The target is a minor tail protein from Caudoviricetes.

Target sequence: MAYNRPNIVSGVTRATKAFFDNLLDGIDEGIAGDGTVELGYAGSSAQQVVTSGDPTALDGCSITFATTDRPALVVARIPLLYAGGDVTGVIEISDGTNVRSSVMTVRGNYGCGEVAMRVPAGTASRTYTMRAWRAVGSANLEITPENPPSVRSIQAIEV

Starting binder: MRVVLDLAGLSEAEQREIMRGLVEAYPNYERIFLSASDDGVSIEFPEDDDIEVPDFLLELVARR

Folding the sequences together gives this model.
């Protein structure tokens, strides 16, 4: 991805088509190079009911990637969950060794959850799995219920 | 507020009990974060500077 900037010398460098095509390529590359790089994405809209105090892997929500020269941010999202009573769930990302978790508190209504994990540059390929479990309360955590529909996801982007 | 605990080598079950204890100690907080690895545990309470560290955590650290 190395753009070769032309050496512009006053009174010497000619304004040719090739010269301007190269400048336009450099501008296009600069604009594209500021874009987000996605290293992985997985998601599901299928309802999944979590009742366990032990982590339950959320179906369709794992990604595998490595980092090289830049770190990544892994973001796990449950945009909608339902519980018929008071409950506190936990949403987490696990790579088998490292865990990043956060709470999802629901009081007999709809809730949501999100958590992010930073992955350092130079990290070998690992599988990052979104998991959930019930910390307090006895209501079922209905993850991404069918009505209204929503999509739970785990995504990795370079930062 | 971020609290870093010198609690290396915790099992997954121990990590979950820490999170469960935090949830029970702070039932009205919607933003509690826990990070765990072989090197230790960090806990984040981004909403309140006046949070006291729960006694169960102080006891856990003291046992190590």
């Amino acid at each position: 991805m190395a753009y070769n900037r032309p050496n512009i010398v006053s009174g010497v460098t000619r304004a040719t088509k090739a010269f301007f095509d190269n400048l336009l390529d450099g501008i296009d590359e600069g604009i594209a190079g500021d874009g987000t790089v996605e290293l992985g994405y997985a998601g599901s809209s299928a309802q999944q009911v979590v009742t366990s105090g032990d982590p339950t892997a959320l179906d369709g929500c794992s990604i595998t990637f490595a980092t090289t020269d830049r770190p990544a941010l892994v973001v796990a999202r449950i945009p909608l969950l339902y519980a018929g009573g008071d409950v506190t769930g936990v949403i987490e990302i696990s790579d088998g060794t490292n865990v990043r978790s956060s709470v999802m508190t629901v009081r007999g209504n709809y809730g949501c959850g999100e958590v992010a994990m930073r992955v350092p540059a130079g990290t070998a390929s690992r599988t990052y799995t979104m998991r959930a479990w019930r910390a307090v309360g006895s209501a079922n955590l209905e993850i991404t219920p069918e009505n209204p529909p929503s999509v739970r996801s785990i995504q990795a982007i370079e930062v | 507020m971020r609290v870093v605990l010198d609690l290396a080598g915790l099992s997954e079950a121990e990590q979950r009990e820490i999170m469960r204890g935090l949830v029970e100690a702070y039932p009205n907080y919607e933003r509690i974060f826990l990070s765990a690895s072989d090197d230790g545990v960090s806990i984040e309470f981004p909403e309140d500077d006046d949070i006291e560290v729960p006694d169960f955590l102080l006891e856990l650290v003291a046992r190590r």

Every structure and effect on binding described here is a computer prediction, not a measurement.

Q: Binder E12, on the helix, forms a salt bridge with target R131. What does E12->R do?

A: Predicted binding is much weaker, and the binder has no reliable placement. Reversing the charge probably turns attraction to R131 into repulsion.

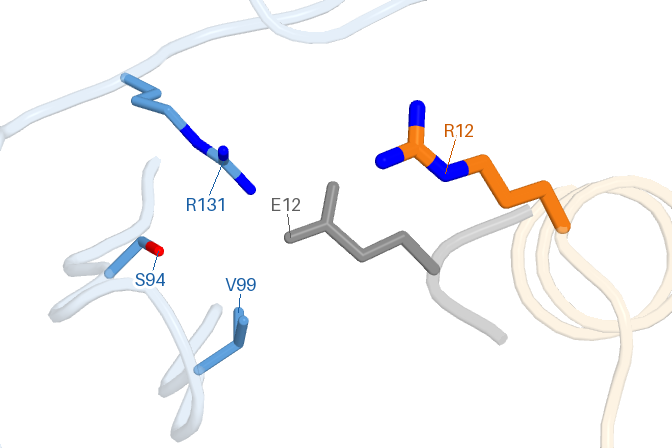
E12->R is overlaid on the earlier pose near target V99 and R131, with the old side chain gray, the new one orange and target residues blue. Here and below, any dashes link polar atoms that lie close in one sampled model; some don't hold up in repeat predictions, and the text doesn't count them.

Q: On the binder's second strand, L34 and A36 make backbone hydrogen bonds with target S101 and V99. How does L34->P + A36->F fare?

A: The modelled interaction gets weaker, and the pose is uncertain. Proline lacks the backbone NH used in strand pairing, a plausible cause, though the bulky phenylalanine may contribute.

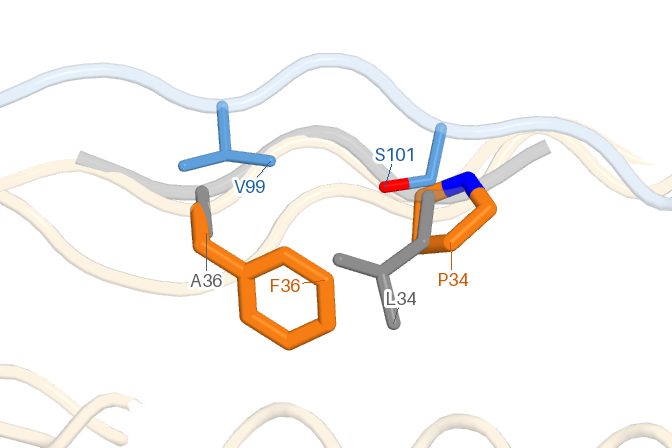
L34->P + A36->F appears beside target V99 and S101.

Q: Binder V23, on the helix, rests against target T88 and V136, while L34 pairs with target S101. What about V23->I + L34->Q?

A: The predicted effect is negative, with no dependable pose. Isoleucine may crowd a snug site, or glutamine may remove useful hydrophobic packing.

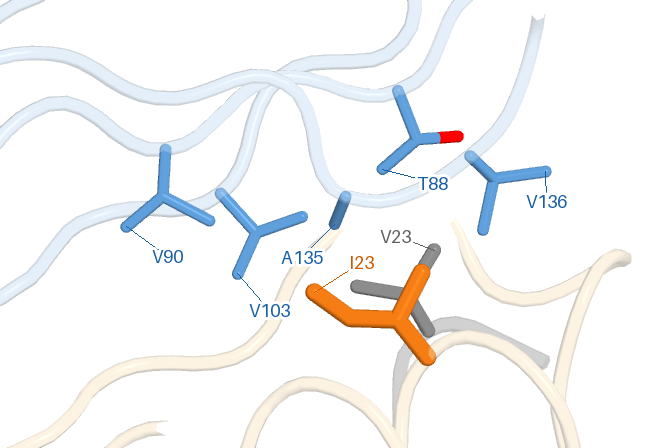
V23->I is shown with target T88, V90 and V136.

Q: In the binder's second strand, F33 lies against target R100 and S102, and S35 hydrogen-bonds to R100. What follows from F33->L + S35->K?

A: Predicted binding becomes far weaker, leaving the arrangement unresolved. Losing the aromatic face and putting a positive charge near R100 could both hurt.

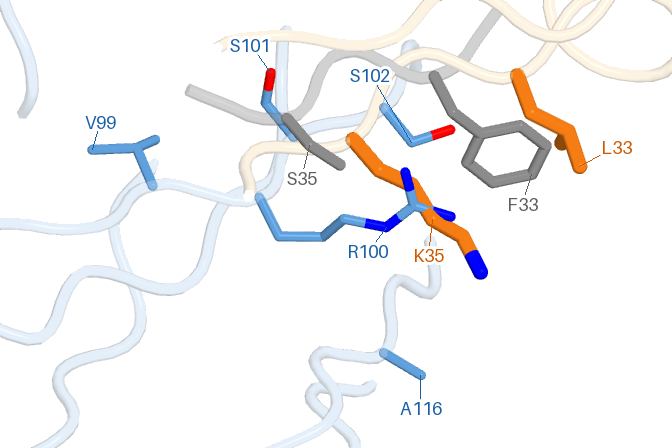
F33->L + S35->K is overlaid on the earlier pose by target R100 and S102.

Q: Binder loop residue P27 grazes target R107, and E44, on the third strand, forms a salt bridge with target R100. How does P27->E + E44->M turn out?

A: The predicted effect is strongly negative, and no clear pose emerges. Methionine cannot keep the salt bridge, and replacing proline may loosen the loop, but their shares are unknown.

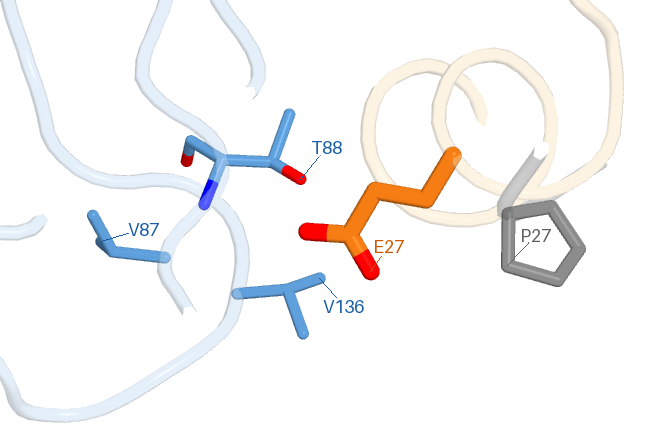
P27->E is superimposed on the earlier pose near target T88 and V136.

Q: Binder V23 contacts target T88 and V136, and S35 bonds to target R100. What happens with V23->R + S35->W?

A: The modelled interaction gets much weaker, and the binder cannot be placed with confidence. Both small residues become large ones, so crowding is a likely explanation.

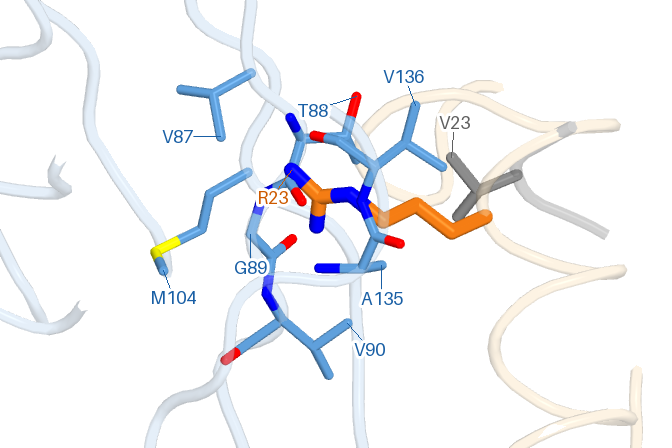
V23->R is overlaid on the earlier pose among target T88, V90 and V136.

Q: Binder Q15, on the helix, brushes target V99, while S37, on the second strand, lightly touches target T97 and N98. What does Q15->A + S37->D do?

A: Predicted binding is weaker, with the pose in doubt. Such faint contacts do little to explain the loss.

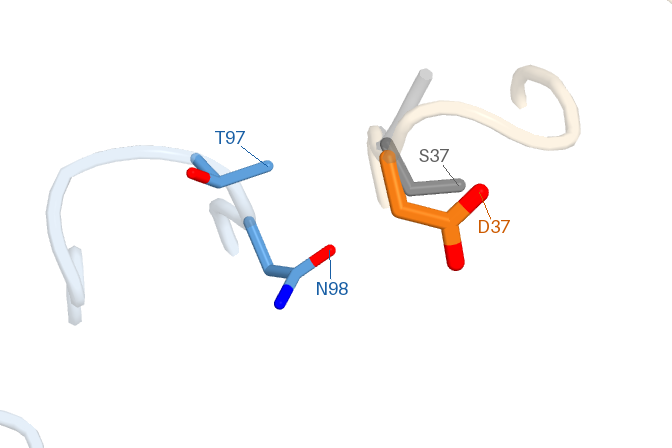
S37->D appears next to target T97 and N98.

Q: Binder V23 sits against target T88 and V136. What is the effect of V23->E alone?

A: The predicted effect is sharply negative, and no trustworthy pose remains. This largely nonpolar patch probably cannot compensate for burying a charge.

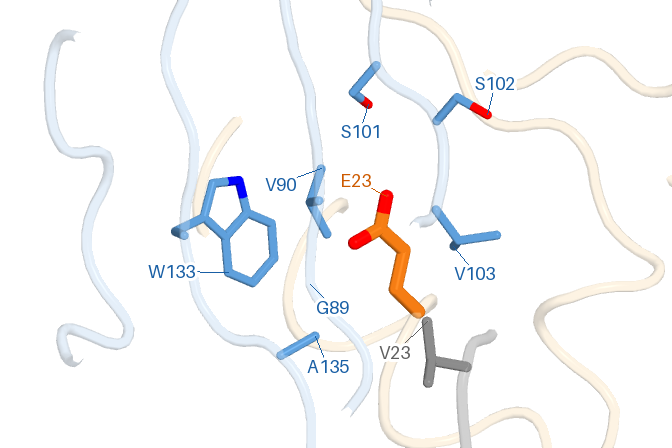
V23->E is superimposed on the earlier pose near target V90, W133 and A135.

Q: Binder M19, on the helix, nestles against target S101, S102, V103 and W133. How does M19->K fare?

A: The modelled interaction gets weaker, and its geometry is uncertain. Lysine is similarly long, but its charged tip likely suits the valine and tryptophan surface poorly.

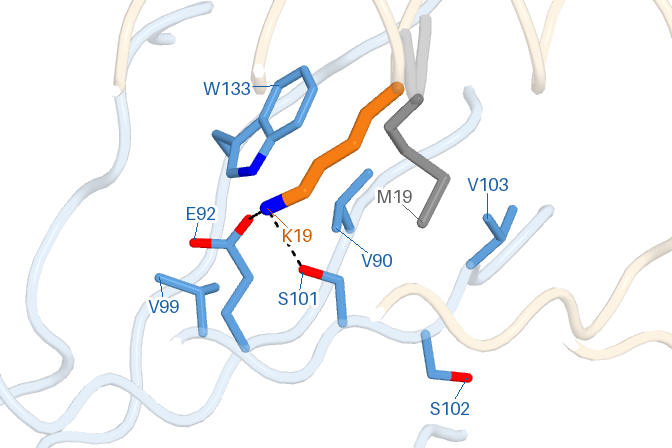
M19->K is shown with target S101, S102, V103 and W133.

Q: Binder V4, on the first strand, has no consistent target contact, and S35 hydrogen-bonds to target R100. What comes of V4->E + S35->T?

A: Predicted binding is stronger, making this the best design so far, and both mutations are carried forward. Binder E4 still makes no steady contact, T35 only skims target R100 and S101, and binder E44 loses its salt bridge to R100. The contacts do not explain the gain. Threonine's preference for strands may help, but neither mutation is tested alone.

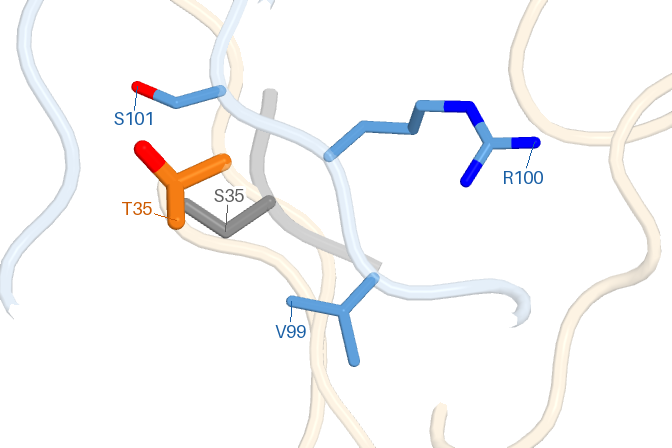
S35->T appears beside target V99, R100 and S101.

Q: In the best design so far, binder E12 pairs with target R131, and loop residue E30 grazes target M104 and T105. What about E12->K + E30->L?

A: Predicted binding is far weaker, without a reliable pose. Lysine probably repels R131 as arginine would, while the leucine's part is unclear.

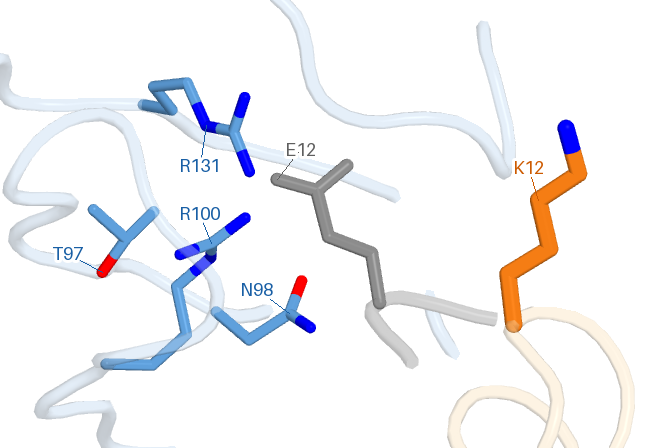
E12->K is overlaid on the earlier pose near target R100 and R131.

Q: Binder E12 has its salt bridge to target R131, and loop residue R31 lightly touches target M104, V106 and C112. What does E12->R + R31->P do?

A: The modelled interaction gets much weaker, and the placement is unsettled. E12->R was damaging alone, so the charge reversal may suffice, whatever proline does to the loop.

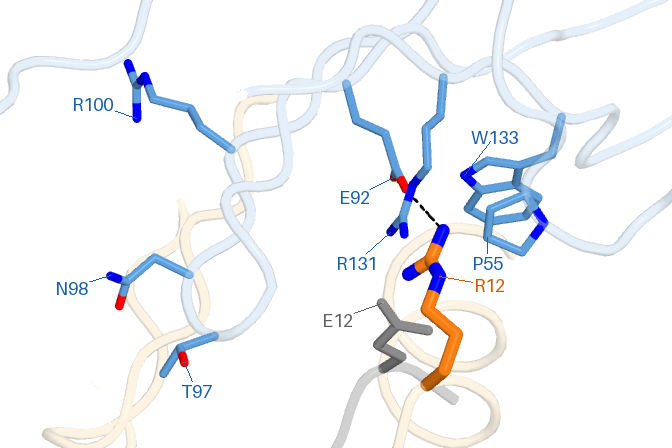
E12->R is shown with target R100, R131 and W133.

Q: In the best design so far, binder R16, on the helix, lies against target P55 and W133. How does R16->N turn out?

A: The predicted effect is positive, and N16 is kept. It retains both contacts and adds a hydrogen bond to target R100. Binder Q15 and the backbone of E12 also bond to R100 now, although binder V23 loses touch with target V136. A shorter, neutral side chain probably lets R100 settle against the helix without a competing positive charge.

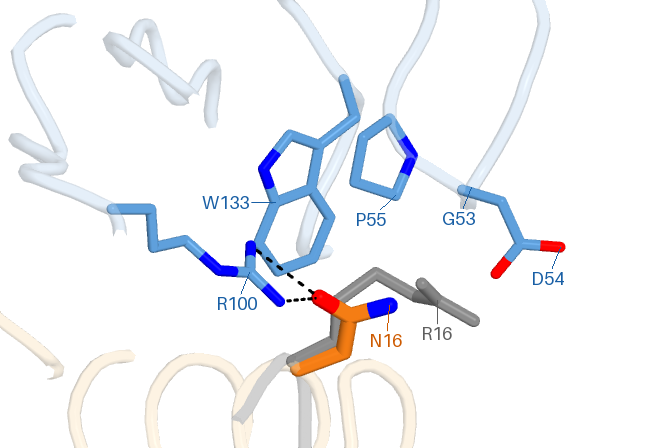
R16->N appears among target P55, R100 and W133.

Q: Binder N16 touches target P55, W133 and R100, while I32, on the second strand, packs and pairs its backbone with target M104. What follows from N16->R + I32->L?

A: Predicted binding is much weaker. Binder R16 keeps the packing and gains a salt bridge to target D54, but the hydrogen bonds to R100 from position 16 and the E12 backbone disappear. Binder L32 preserves the M104 contacts. Disrupting the bonds around R100 likely outweighs the new salt bridge, though leucine may add a cost.

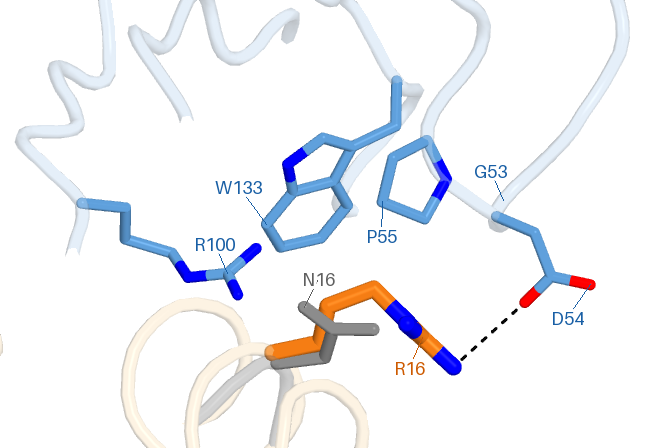
N16->R is shown with target D54, P55, R100 and W133.

Q: Binder E12 has a salt bridge to target R131 and a backbone bond to R100, and loop residue Y26 bonds through its backbone to target R107. What does E12->D + Y26->F do?

A: The modelled interaction gets stronger, and both mutations join the best design so far. Binder D12 keeps the backbone bond and forms salt bridges with both R100 and R131. Binder F26 retains the R107 bond, which needs no hydroxyl, and R31 gains a hydrogen bond to the backbone of target C112. The shorter acid may fit better between the arginines, though the gain belongs to the pair.

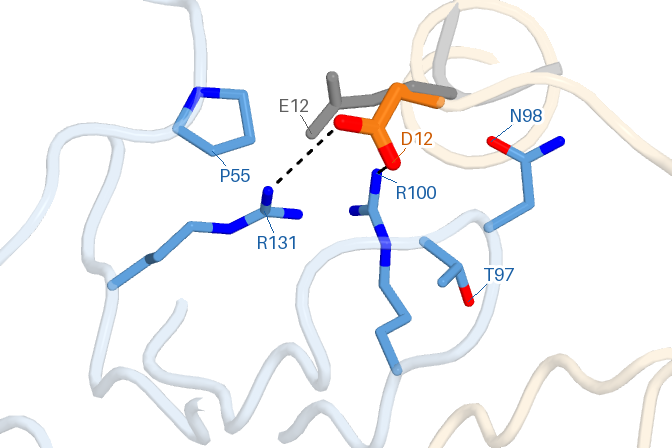
E12->D appears beside target R100 and R131.

Q: Binder V23 now contacts target T88 and M104, and both it and F26 make backbone bonds to target R107. How does V23->N + F26->W fare?

A: The predicted effect is heavily negative, with no convincing pose. Asparagine may be too polar for the valine's site, and tryptophan too bulky for the loop.

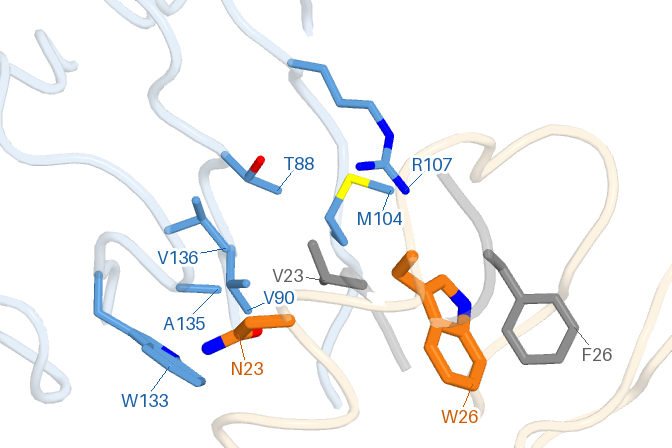
V23->N + F26->W is overlaid on the earlier pose near target T88, M104 and R107.

Q: Binder loop residue Y29 has a backbone bond to target R107, and A36 now pairs with the backbone of target R100. What happens with Y29->H + A36->P?

A: Predicted binding becomes far weaker, and the pose is undetermined. Proline probably disrupts the strand pairing, though histidine could also unsettle the loop.

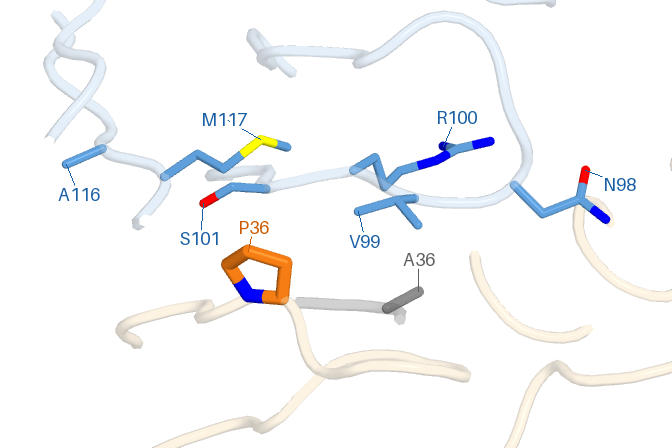
A36->P is superimposed on the earlier pose by target V99, R100 and S101.

The best design overall carries V4->E + E12->D + R16->N + Y26->F + S35->T. Its interface is confidently modelled, and its predicted binding is much stronger than the starting binder's.

Final binder: MRVELDLAGLSDAEQNEIMRGLVEAFPNYERIFLTASDDGVSIEFPEDDDIEVPDFLLELVARR

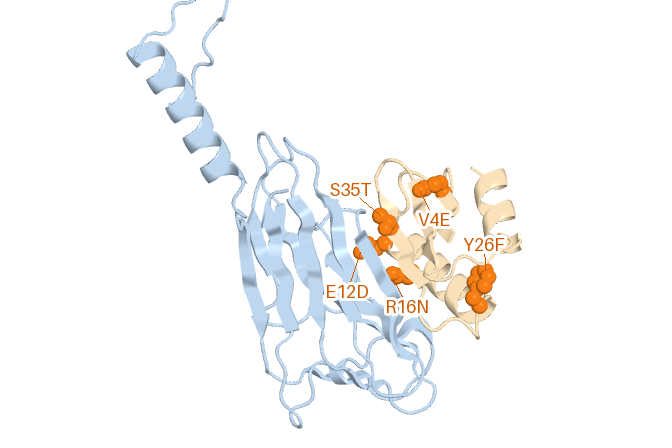
The final complex shows the target in pale blue, the binder in pale orange and the changed side chains as orange spheres.

The predictions favor a binder that lays a helix and a strand against the target. On the helix, they favor an acid at binder position 12 facing target R100 and R131, and neutral hydrogen bonders at 15 and 16 around R100. Binder M19 supplies nonpolar packing against target V90 and W133, and compact V23 does so against T88 and M104. Binder R20 forms a salt bridge with target D54, though it is never varied.

On the strand, binder I32, L34 and A36 pair with the backbones of target M104, S102 and R100, while F33 covers V103 and position 35 accepts a small serine or threonine. The backbones of binder V23, F26 and Y29 hold target R107.

The predictions argue against positive charge at binder positions 12 and 16 and against burying a charge at 19 or 23. Proline in the pairing strand and long or bulky residues at 35 also look unfavorable, although that evidence comes only from paired mutations.